# Fitting a minibinder to Immunity protein 42

How can a helical binder cover a site that mixes oily side chains with charged ones and exposed backbone? Burying a nonpolar patch is usually rewarding, but the polar groups beside it give up water and need partners in return. This is the problem posed by a loop-rich surface of Immunity protein 42, from Flavobacteriaceae.

Target sequence: MIVGNKKSFAVEFTQSESNPKMGYGKVWIQNEFYGTKEDLIYFQGYLISLLDELINTKEIDFEFEKLSDSELFECFENKPNRDDYLIRGATFTDDFIAYGFEKNGDVNLIWKIRNDKEILFSDLIDYETEIKFCHTEKLEIENIKSELQEKNSL

Starting binder, 92 residues: MSAKEKFKELLERLFYREDEADKSPLTKKEKRALRKVLRQIMNIVGHGDIEILTDAFFDEKFEQYIKKFKSETLRRMFELIKEEVFEILKNR

Structure prediction before any mutation:
């Protein structure tokens, strides 16, 4: 099932037959997906929690606004900036390193797949290794979260 | 002792500390799988959704890893976790 639009922001998910609070899911931002749909997750604590983390990203400090994508990623990997911008996610996103920030009402996500650990999930084996930089309106994420909770009982 | 405190103690008892990793019979991959399962149980308990922790949940969650690793040690650890969780739920 897909809620939203993959070209901007969407959640793709399948509920477990045994319990609708459990299932498989990932997010889509600008035709790029983040997470694996091969990990059985608790939707409230994992998928919804990820959406809350994206909604609550910190406004980017003005000193970083001129940096390129790769410069931002490297900058955010170094302390003290790491803790301010790190997107923690959950087990279905553990195979990625991700940073997020708000700019002009948009949520921005910069991520890459990890290459320092063996990947457990087959849908990630051929994942592109390049840093991805995507963004979407914060309001769009908020609306999709509300739809998931109200119409899909997540 | 509350059910939440019992789950915390269970997770602490079953979780193999990283400073002891070289002494563990589990591979690094198997330890990661065990940690992911334990984190999920704790997250569910923390949200108060303990009714999720059923045979069906454990069967589906464990199958995710058991087919892949073919590890008798991991299988026994997963069975131990399931049994301990059910004991905690039974006595709450």
């Amino acid at each position: 099932m897909i809620v939203g639009n993959k070209k901007s922001f969407a959640v793709e998910f399948t509920q477990s037959e045994s319990n609708p609070k459990m299932g498989y899911g990932k997010v889509w931002i600008q035709n790029e997906f983040y997470g694996t749909k091969e990990d059985l997750i608790y939707f409230q604590g994992y998928l919804i929690s990820l959406l809350d983390e994206l909604i609550n990203t910190k406004e980017i400090d003005f000193e970083f606004e001129k940096l390129s994508d790769s410069e931002l990623f490297e900058c955010f990997e170094n302390k003290p900036n790491r803790d301010d911008y790190l997107i923690r996610g959950a087990t279905f996103t553990d195979d990625f390193i991700a940073y997020g920030f708000e700019k002009n009402g948009d949520v921005n996500l910069i991520w890459k797949i990890r290459n320092d650990k063996e990947i457990l999930f087959s849908d990630l084996i051929d994942y592109e290794t390049e840093i991805k930089f995507c963004h979407t309106e914060k309001l769009e994420i908020e609306n999709i979260k509300s739809e998931l909770q109200e119409k899909n009982s997540l | 002792m509350s059910a939440k405190e019992k789950f915390k103690e269970l997770l602490e008892r079953l979780f193999y500390r990283e400073d002891e990793a070289d002494k563990s019979p589990l591979t690094k991959k198997e330890k990661r799988a065990l940690r992911k399962v334990l984190r999920q149980i704790m997250n569910i308990v923390g949200h108060g959704d303990i009714e999720i922790l059923t045979d069906a949940f454990f069967d589906e969650k464990f199958e995710q890893y058991i087919k892949k690793f073919k590890s008798e040690t991991l299988r026994r650890m997963f069975e131990l976790i399931k049994e301990e969780v059910f004991e905690i739920l039974k006595n709450r």

All structures and outcomes here are computed, and none has been tested in the laboratory. Each trial makes one mutation in the binder and compares it with the reference, the best design so far, which is initially the starting binder.

## Trial 1: K36I

Q: What happens when isoleucine replaces lysine at position 36 in helix 2?

A: K36I is computed to be favorable and becomes the reference. Both side chains rest against target T91, and the lysine has no salt bridge to lose. Isoleucine probably suits the spot because it covers the threonine without bringing a charge into the interface.

Elsewhere, binder R32 gains a salt bridge with target D95, and binder N43 a hydrogen bond to the backbone of target G45. Binder K29 loses its salt bridge with target E118, and binder Q64 lets go of target D39.

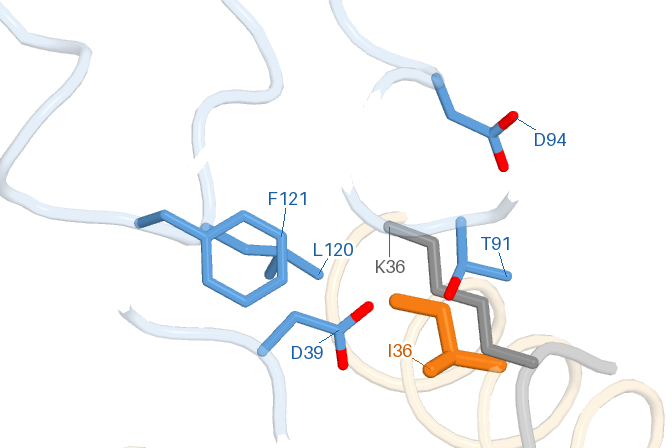
K36I near target T91, D94, L120 and F121, with the old side chain in gray, the new one in orange and target residues in blue. Dashes in these pictures mark polar contacts in a single prediction; the discussion ignores those that don't recur across predictions.

## Trial 2: K29E

Q: How does reversing the charge at position 29 in helix 2 affect the design?

A: K29E leaves the ranking essentially unchanged, and the reference keeps K29. The lysine lies against target E118 and L120. Glutamate retains only the E118 contact, placing two acids close together. That this is tolerated suggests that water screens the charges, or that the flexible side chains can avoid each other.

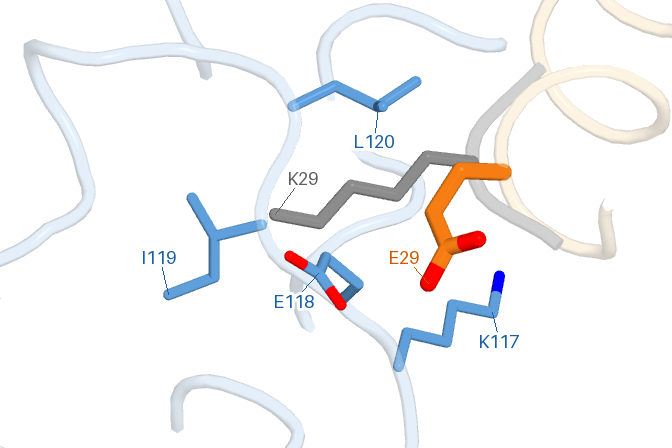
K29E with target K117, E118, I119 and L120.

## Trial 3: E51D

Q: What follows from shortening the acid at position 51, in the loop between helices 2 and 3?

A: E51D is expected neither to help nor to hurt, and it is not kept. Glutamate forms a salt bridge with target K21, whereas the shorter aspartate makes no lasting contact with the target. Binder D49 also pairs with K21, which may make this bridge dispensable.

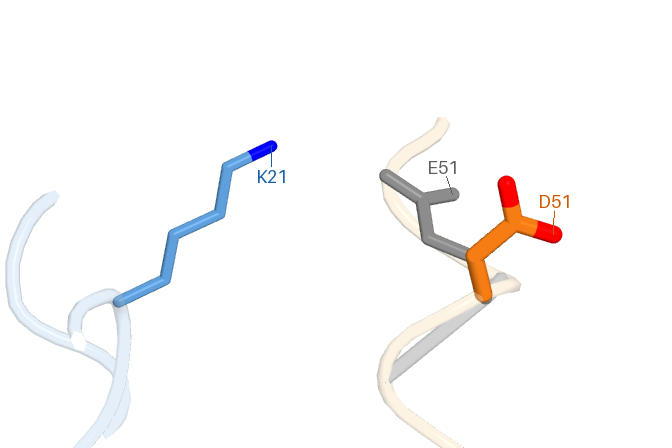
E51D with target K21.

## Trial 4: R32K

Q: How does lysine compare with arginine at position 32 in helix 2?

A: The two rank about equally, so R32 stays. Arginine forms a salt bridge with target D95, donates a hydrogen bond to the backbone of target E118 and leans on target L120. Lysine reproduces all of this and adds some packing against E118. A long, positively charged side chain of either kind seems sufficient.

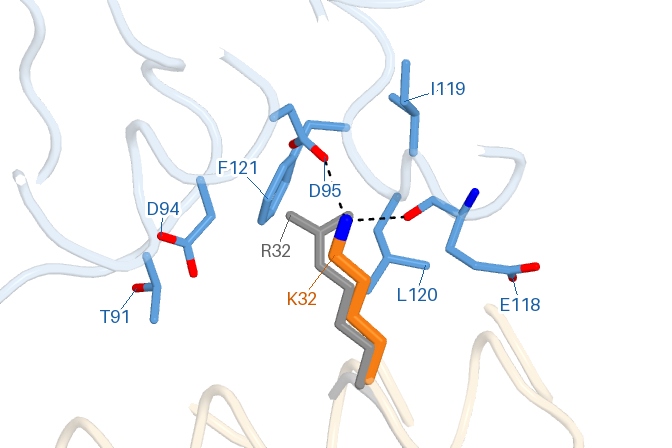
R32K among target D95, E118, L120 and their neighbors.

## Trial 5: K28E

Q: What does an acid in place of lysine do at position 28 in helix 2?

A: K28E is computed to be neutral and is not carried forward. Lysine only grazes target E118, and glutamate has no persistent partner. The position appears too peripheral for its charge to matter much.

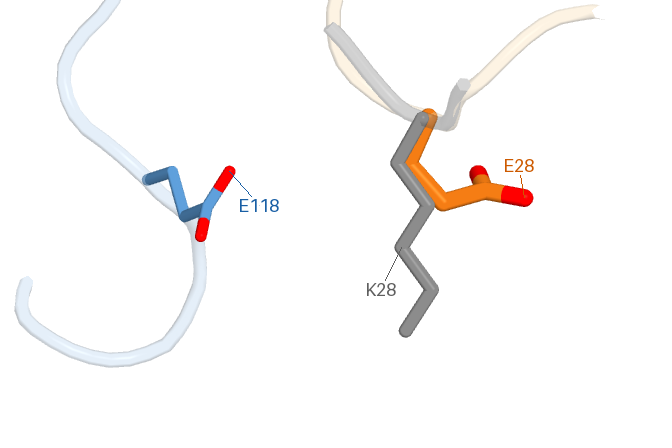
K28E with target E118.

## Trial 6: F57M

Q: What is the effect of exchanging phenylalanine for methionine at position 57 in helix 3?

A: The modelled interface holds level with F57M, and the reference is unchanged. Both the ring and the flexible methionine nestle against target M22. This suggests that the contact depends on nonpolar surface and does not require an aromatic ring.

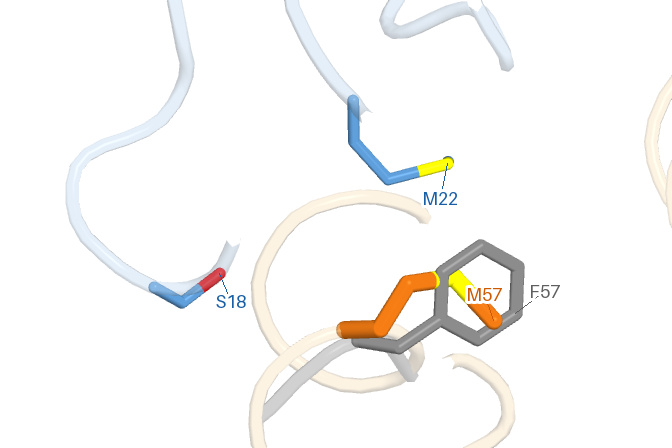
F57M with target S18 and M22.

## Trial 7: K61E

Q: How does the design respond to a charge reversal at position 61 in helix 3?

A: K61E is expected to reduce affinity, so K61 stays. Lysine forms a salt bridge with target D39, hydrogen bonds to the backbone of target L40 and lies against that leucine. Glutamate loses all of these and merely brushes target S16, E17 and Y24. Neighboring binder E60 also loses its hydrogen bonds to target S16, S18 and Y24.

A carboxylate cannot donate a hydrogen bond to a backbone carbonyl, and D39 would repel it, which plausibly explains the rearrangement. New contacts from binder Q40 to target I41 and Y42 do not compensate.

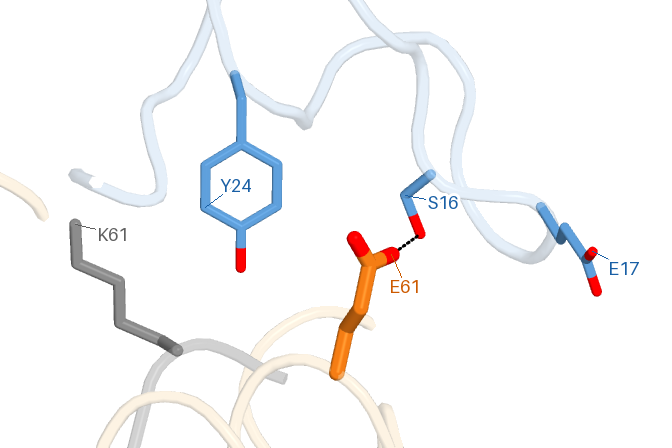
K61E with target S16, E17 and Y24, the old binder overlaid on the new pose.

## Trial 8: A56L

Q: What comes of replacing alanine with leucine at position 56 in helix 3?

A: A56L ranks worse and is dropped. Alanine makes only glancing contact with target S18, while leucine reaches target M22 and L40. However, binder F57 loses its own contact with M22, and binder E60 its hydrogen bonds to target S16 and S18. The larger side chain seems to displace its neighbors, so its new hydrophobic contacts come at the expense of the existing fit.

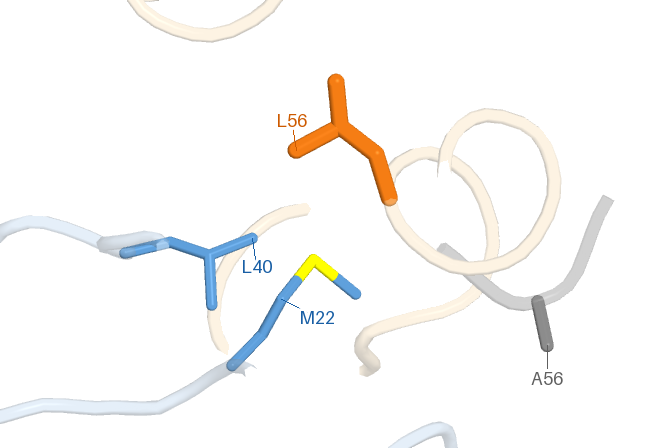
A56L with target M22 and L40, the old binder superposed on the new pose.

## Trial 9: I52L

Q: How does leucine compare with its isomer isoleucine at loop position 52?

A: I52L makes no appreciable difference to the ranking, and I52 remains. Isoleucine touches target K21, M22 and Y42. Leucine keeps K21 and Y42 but leaves M22, which binder I44 now contacts. Neighboring hydrophobic residues can apparently share the work of covering this patch.

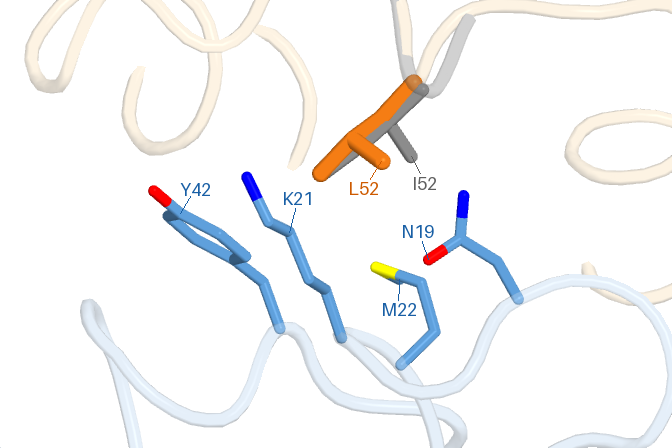
I52L with target N19, K21, M22 and Y42.

## Trial 10: K68R

Q: What changes when arginine takes the place of lysine at position 68 in helix 3?

A: Predicted affinity stays about the same, so K68R is not adopted. Each residue lies along target L120 and hydrogen bonds to its backbone. Both offer a nonpolar stem ending in a hydrogen bond donor, and arginine's larger head finds no further partner.

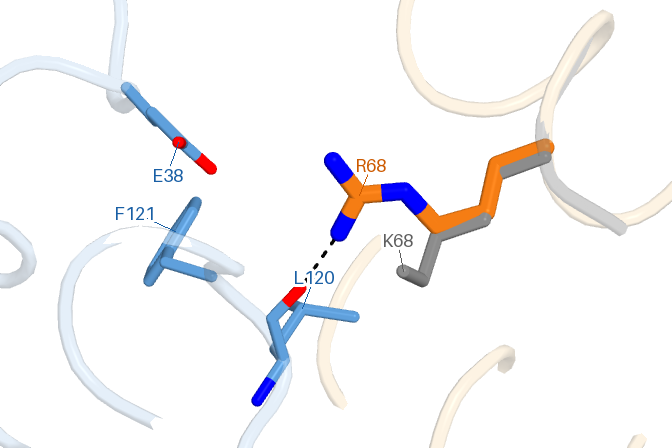
K68R with target E38, L120 and F121.

## Trial 11: D49E

Q: What does lengthening the acid at loop position 49 do?

A: D49E ranks alongside the reference, which keeps D49. Aspartate forms a salt bridge with target K21, and both touches and hydrogen bonds to target Y42. Glutamate preserves these interactions and adds packing against K21. The site seems able to accommodate a carboxylate at either length.

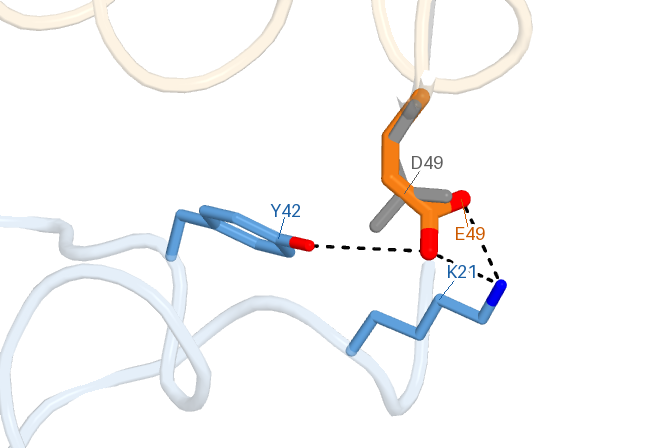
D49E with target K21 and Y42.

## Trial 12: E60A

Q: How does the design fare with alanine in place of glutamate at position 60 in helix 3?

A: E60A is computed to be neither favorable nor unfavorable, and E60 is retained. Glutamate hydrogen bonds to target S16, S18 and Y24 and rests on target L40, whereas alanine only skims L40. Binder Q64 now bonds to Y24 and binder Y65 to target D39, which may offset the loss.

Binder K61 also loses its salt bridge with D39. In hindsight, neither that bridge nor the E60 hydrogen bonds seem enough to explain K61E, where introducing a negative charge may be the greater problem.

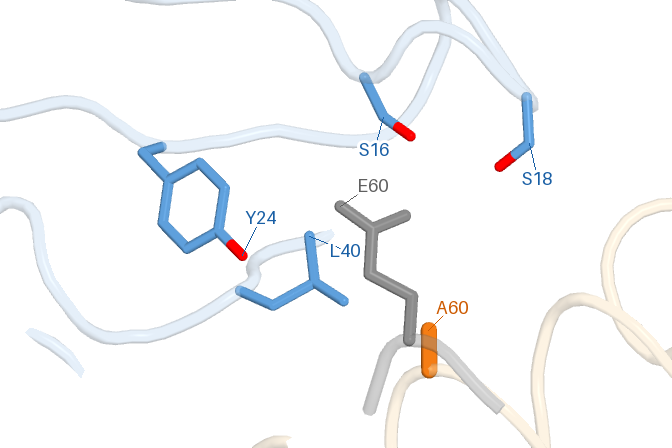
E60A with target S16, S18, Y24 and L40.

## Trial 13: E51N

Q: What happens when loop position 51 carries a neutral amide?

A: With E51N the modelled interface neither improves nor deteriorates, and the reference stands. The salt bridge to target K21 disappears, and asparagine finds no stable replacement. Together with E51D, this suggests that neither the bridge nor the negative charge here contributes much.

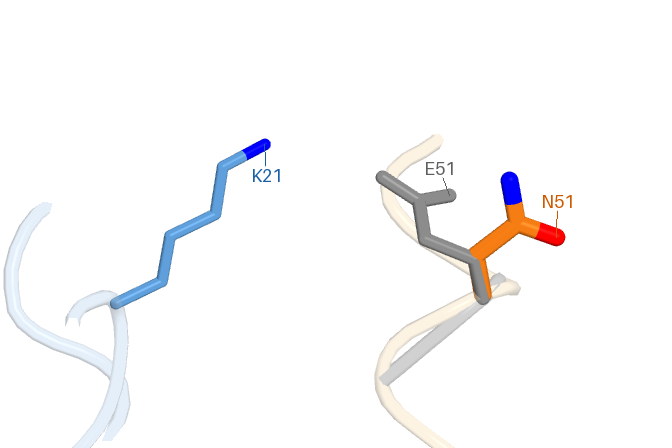
E51N with target K21.

## Trial 14: Q40V

Q: What results from putting valine in place of glutamine at position 40 in helix 2?

A: Q40V is expected to enhance affinity, and it joins K36I in the new reference. Glutamine hydrogen bonds to the backbone of target L40 and touches target Y46. Valine gives up that bond but sits against both target I41 and Y46, while its own backbone hydrogen bonds to Y46. A compact nonpolar side chain probably fits between these residues at less cost than an amide that must shed water.

Nearby, binder I36 gains contact with target F121 and binder I44 with target M22. The design comes out ahead even though binder R39 loses its salt bridge with target D94, and binder N43 its hydrogen bond to target G45.

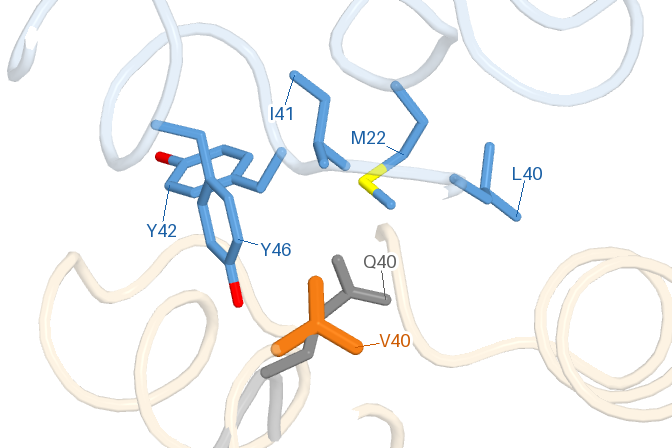
Q40V with target M22, L40, I41, Y42 and Y46.

## Trial 15: H47Y

Q: How does tyrosine perform in place of histidine at position 47 in helix 2?

A: H47Y is computed to be unfavorable and is discarded. Histidine contacts target Y42, and tyrosine extends this to target Q44 and G45. Meanwhile, binder E51 loses its bridge to target K21, and binder E60 its contacts with target Y24 and L40. Such losses are tolerated in other trials, so the contacts do not clearly explain the result. The larger ring may disturb how the binder sits.

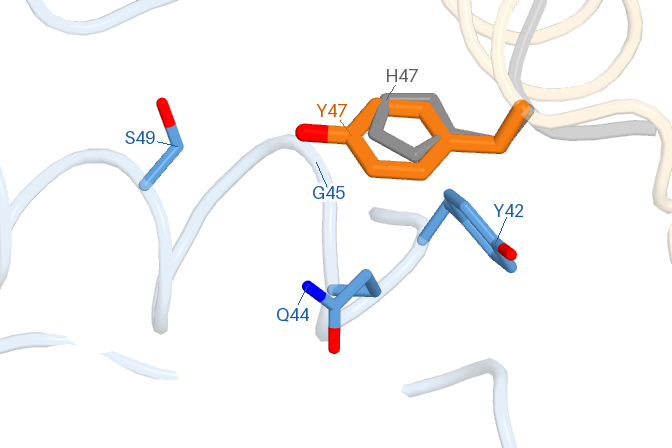
H47Y with target Y42, Q44, G45 and S49.

## The resulting design

The best design carries K36I and Q40V. It ranks better than the starting binder, and its interface is predicted with confidence.

Final binder sequence: MSAKEKFKELLERLFYREDEADKSPLTKKEKRALRIVLRVIMNIVGHGDIEILTDAFFDEKFEQYIKKFKSETLRRMFELIKEEVFEILKNR

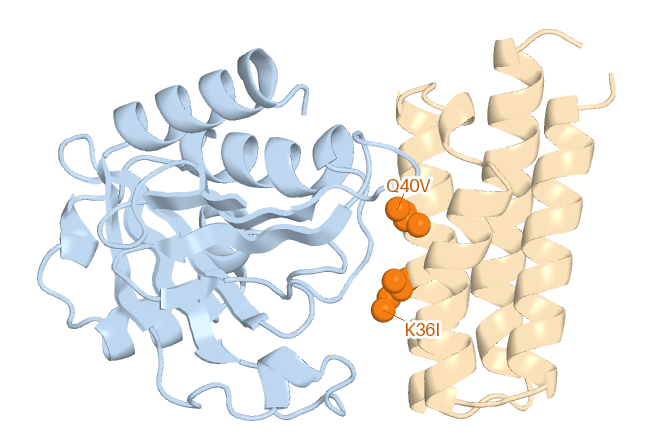
The whole final complex, with the target in pale blue, the binder in pale orange and the side chains that differ from the start as orange spheres.

## What this target wants from a binder

The predictions favor branched, nonpolar side chains on the binding face of helix 2: binder I36 against target T91 and F121, and binder V40 against target I41 and Y46. Binder I44, I52 and F57 continue this hydrophobic cover over target M22 and Y42, with leucine acceptable at 52 and methionine at 57.

Around that core, the models support lysine at binder position 61, facing target D39 and the L40 backbone. Lysine or arginine serves at 32, beside target D95 and E118, and at 68, beside target L120. Either acid serves at 49, facing target K21 and Y42. Binder positions 28, 29, 51 and 60 tolerate the individual changes tried, even where polar contacts vanish.

The predictions argue against an acid at binder position 61, and against enlarging A56 to leucine or H47 to tyrosine. On this surface they favor nonpolar groups that fit the available space over bulk that simply touches more of the target.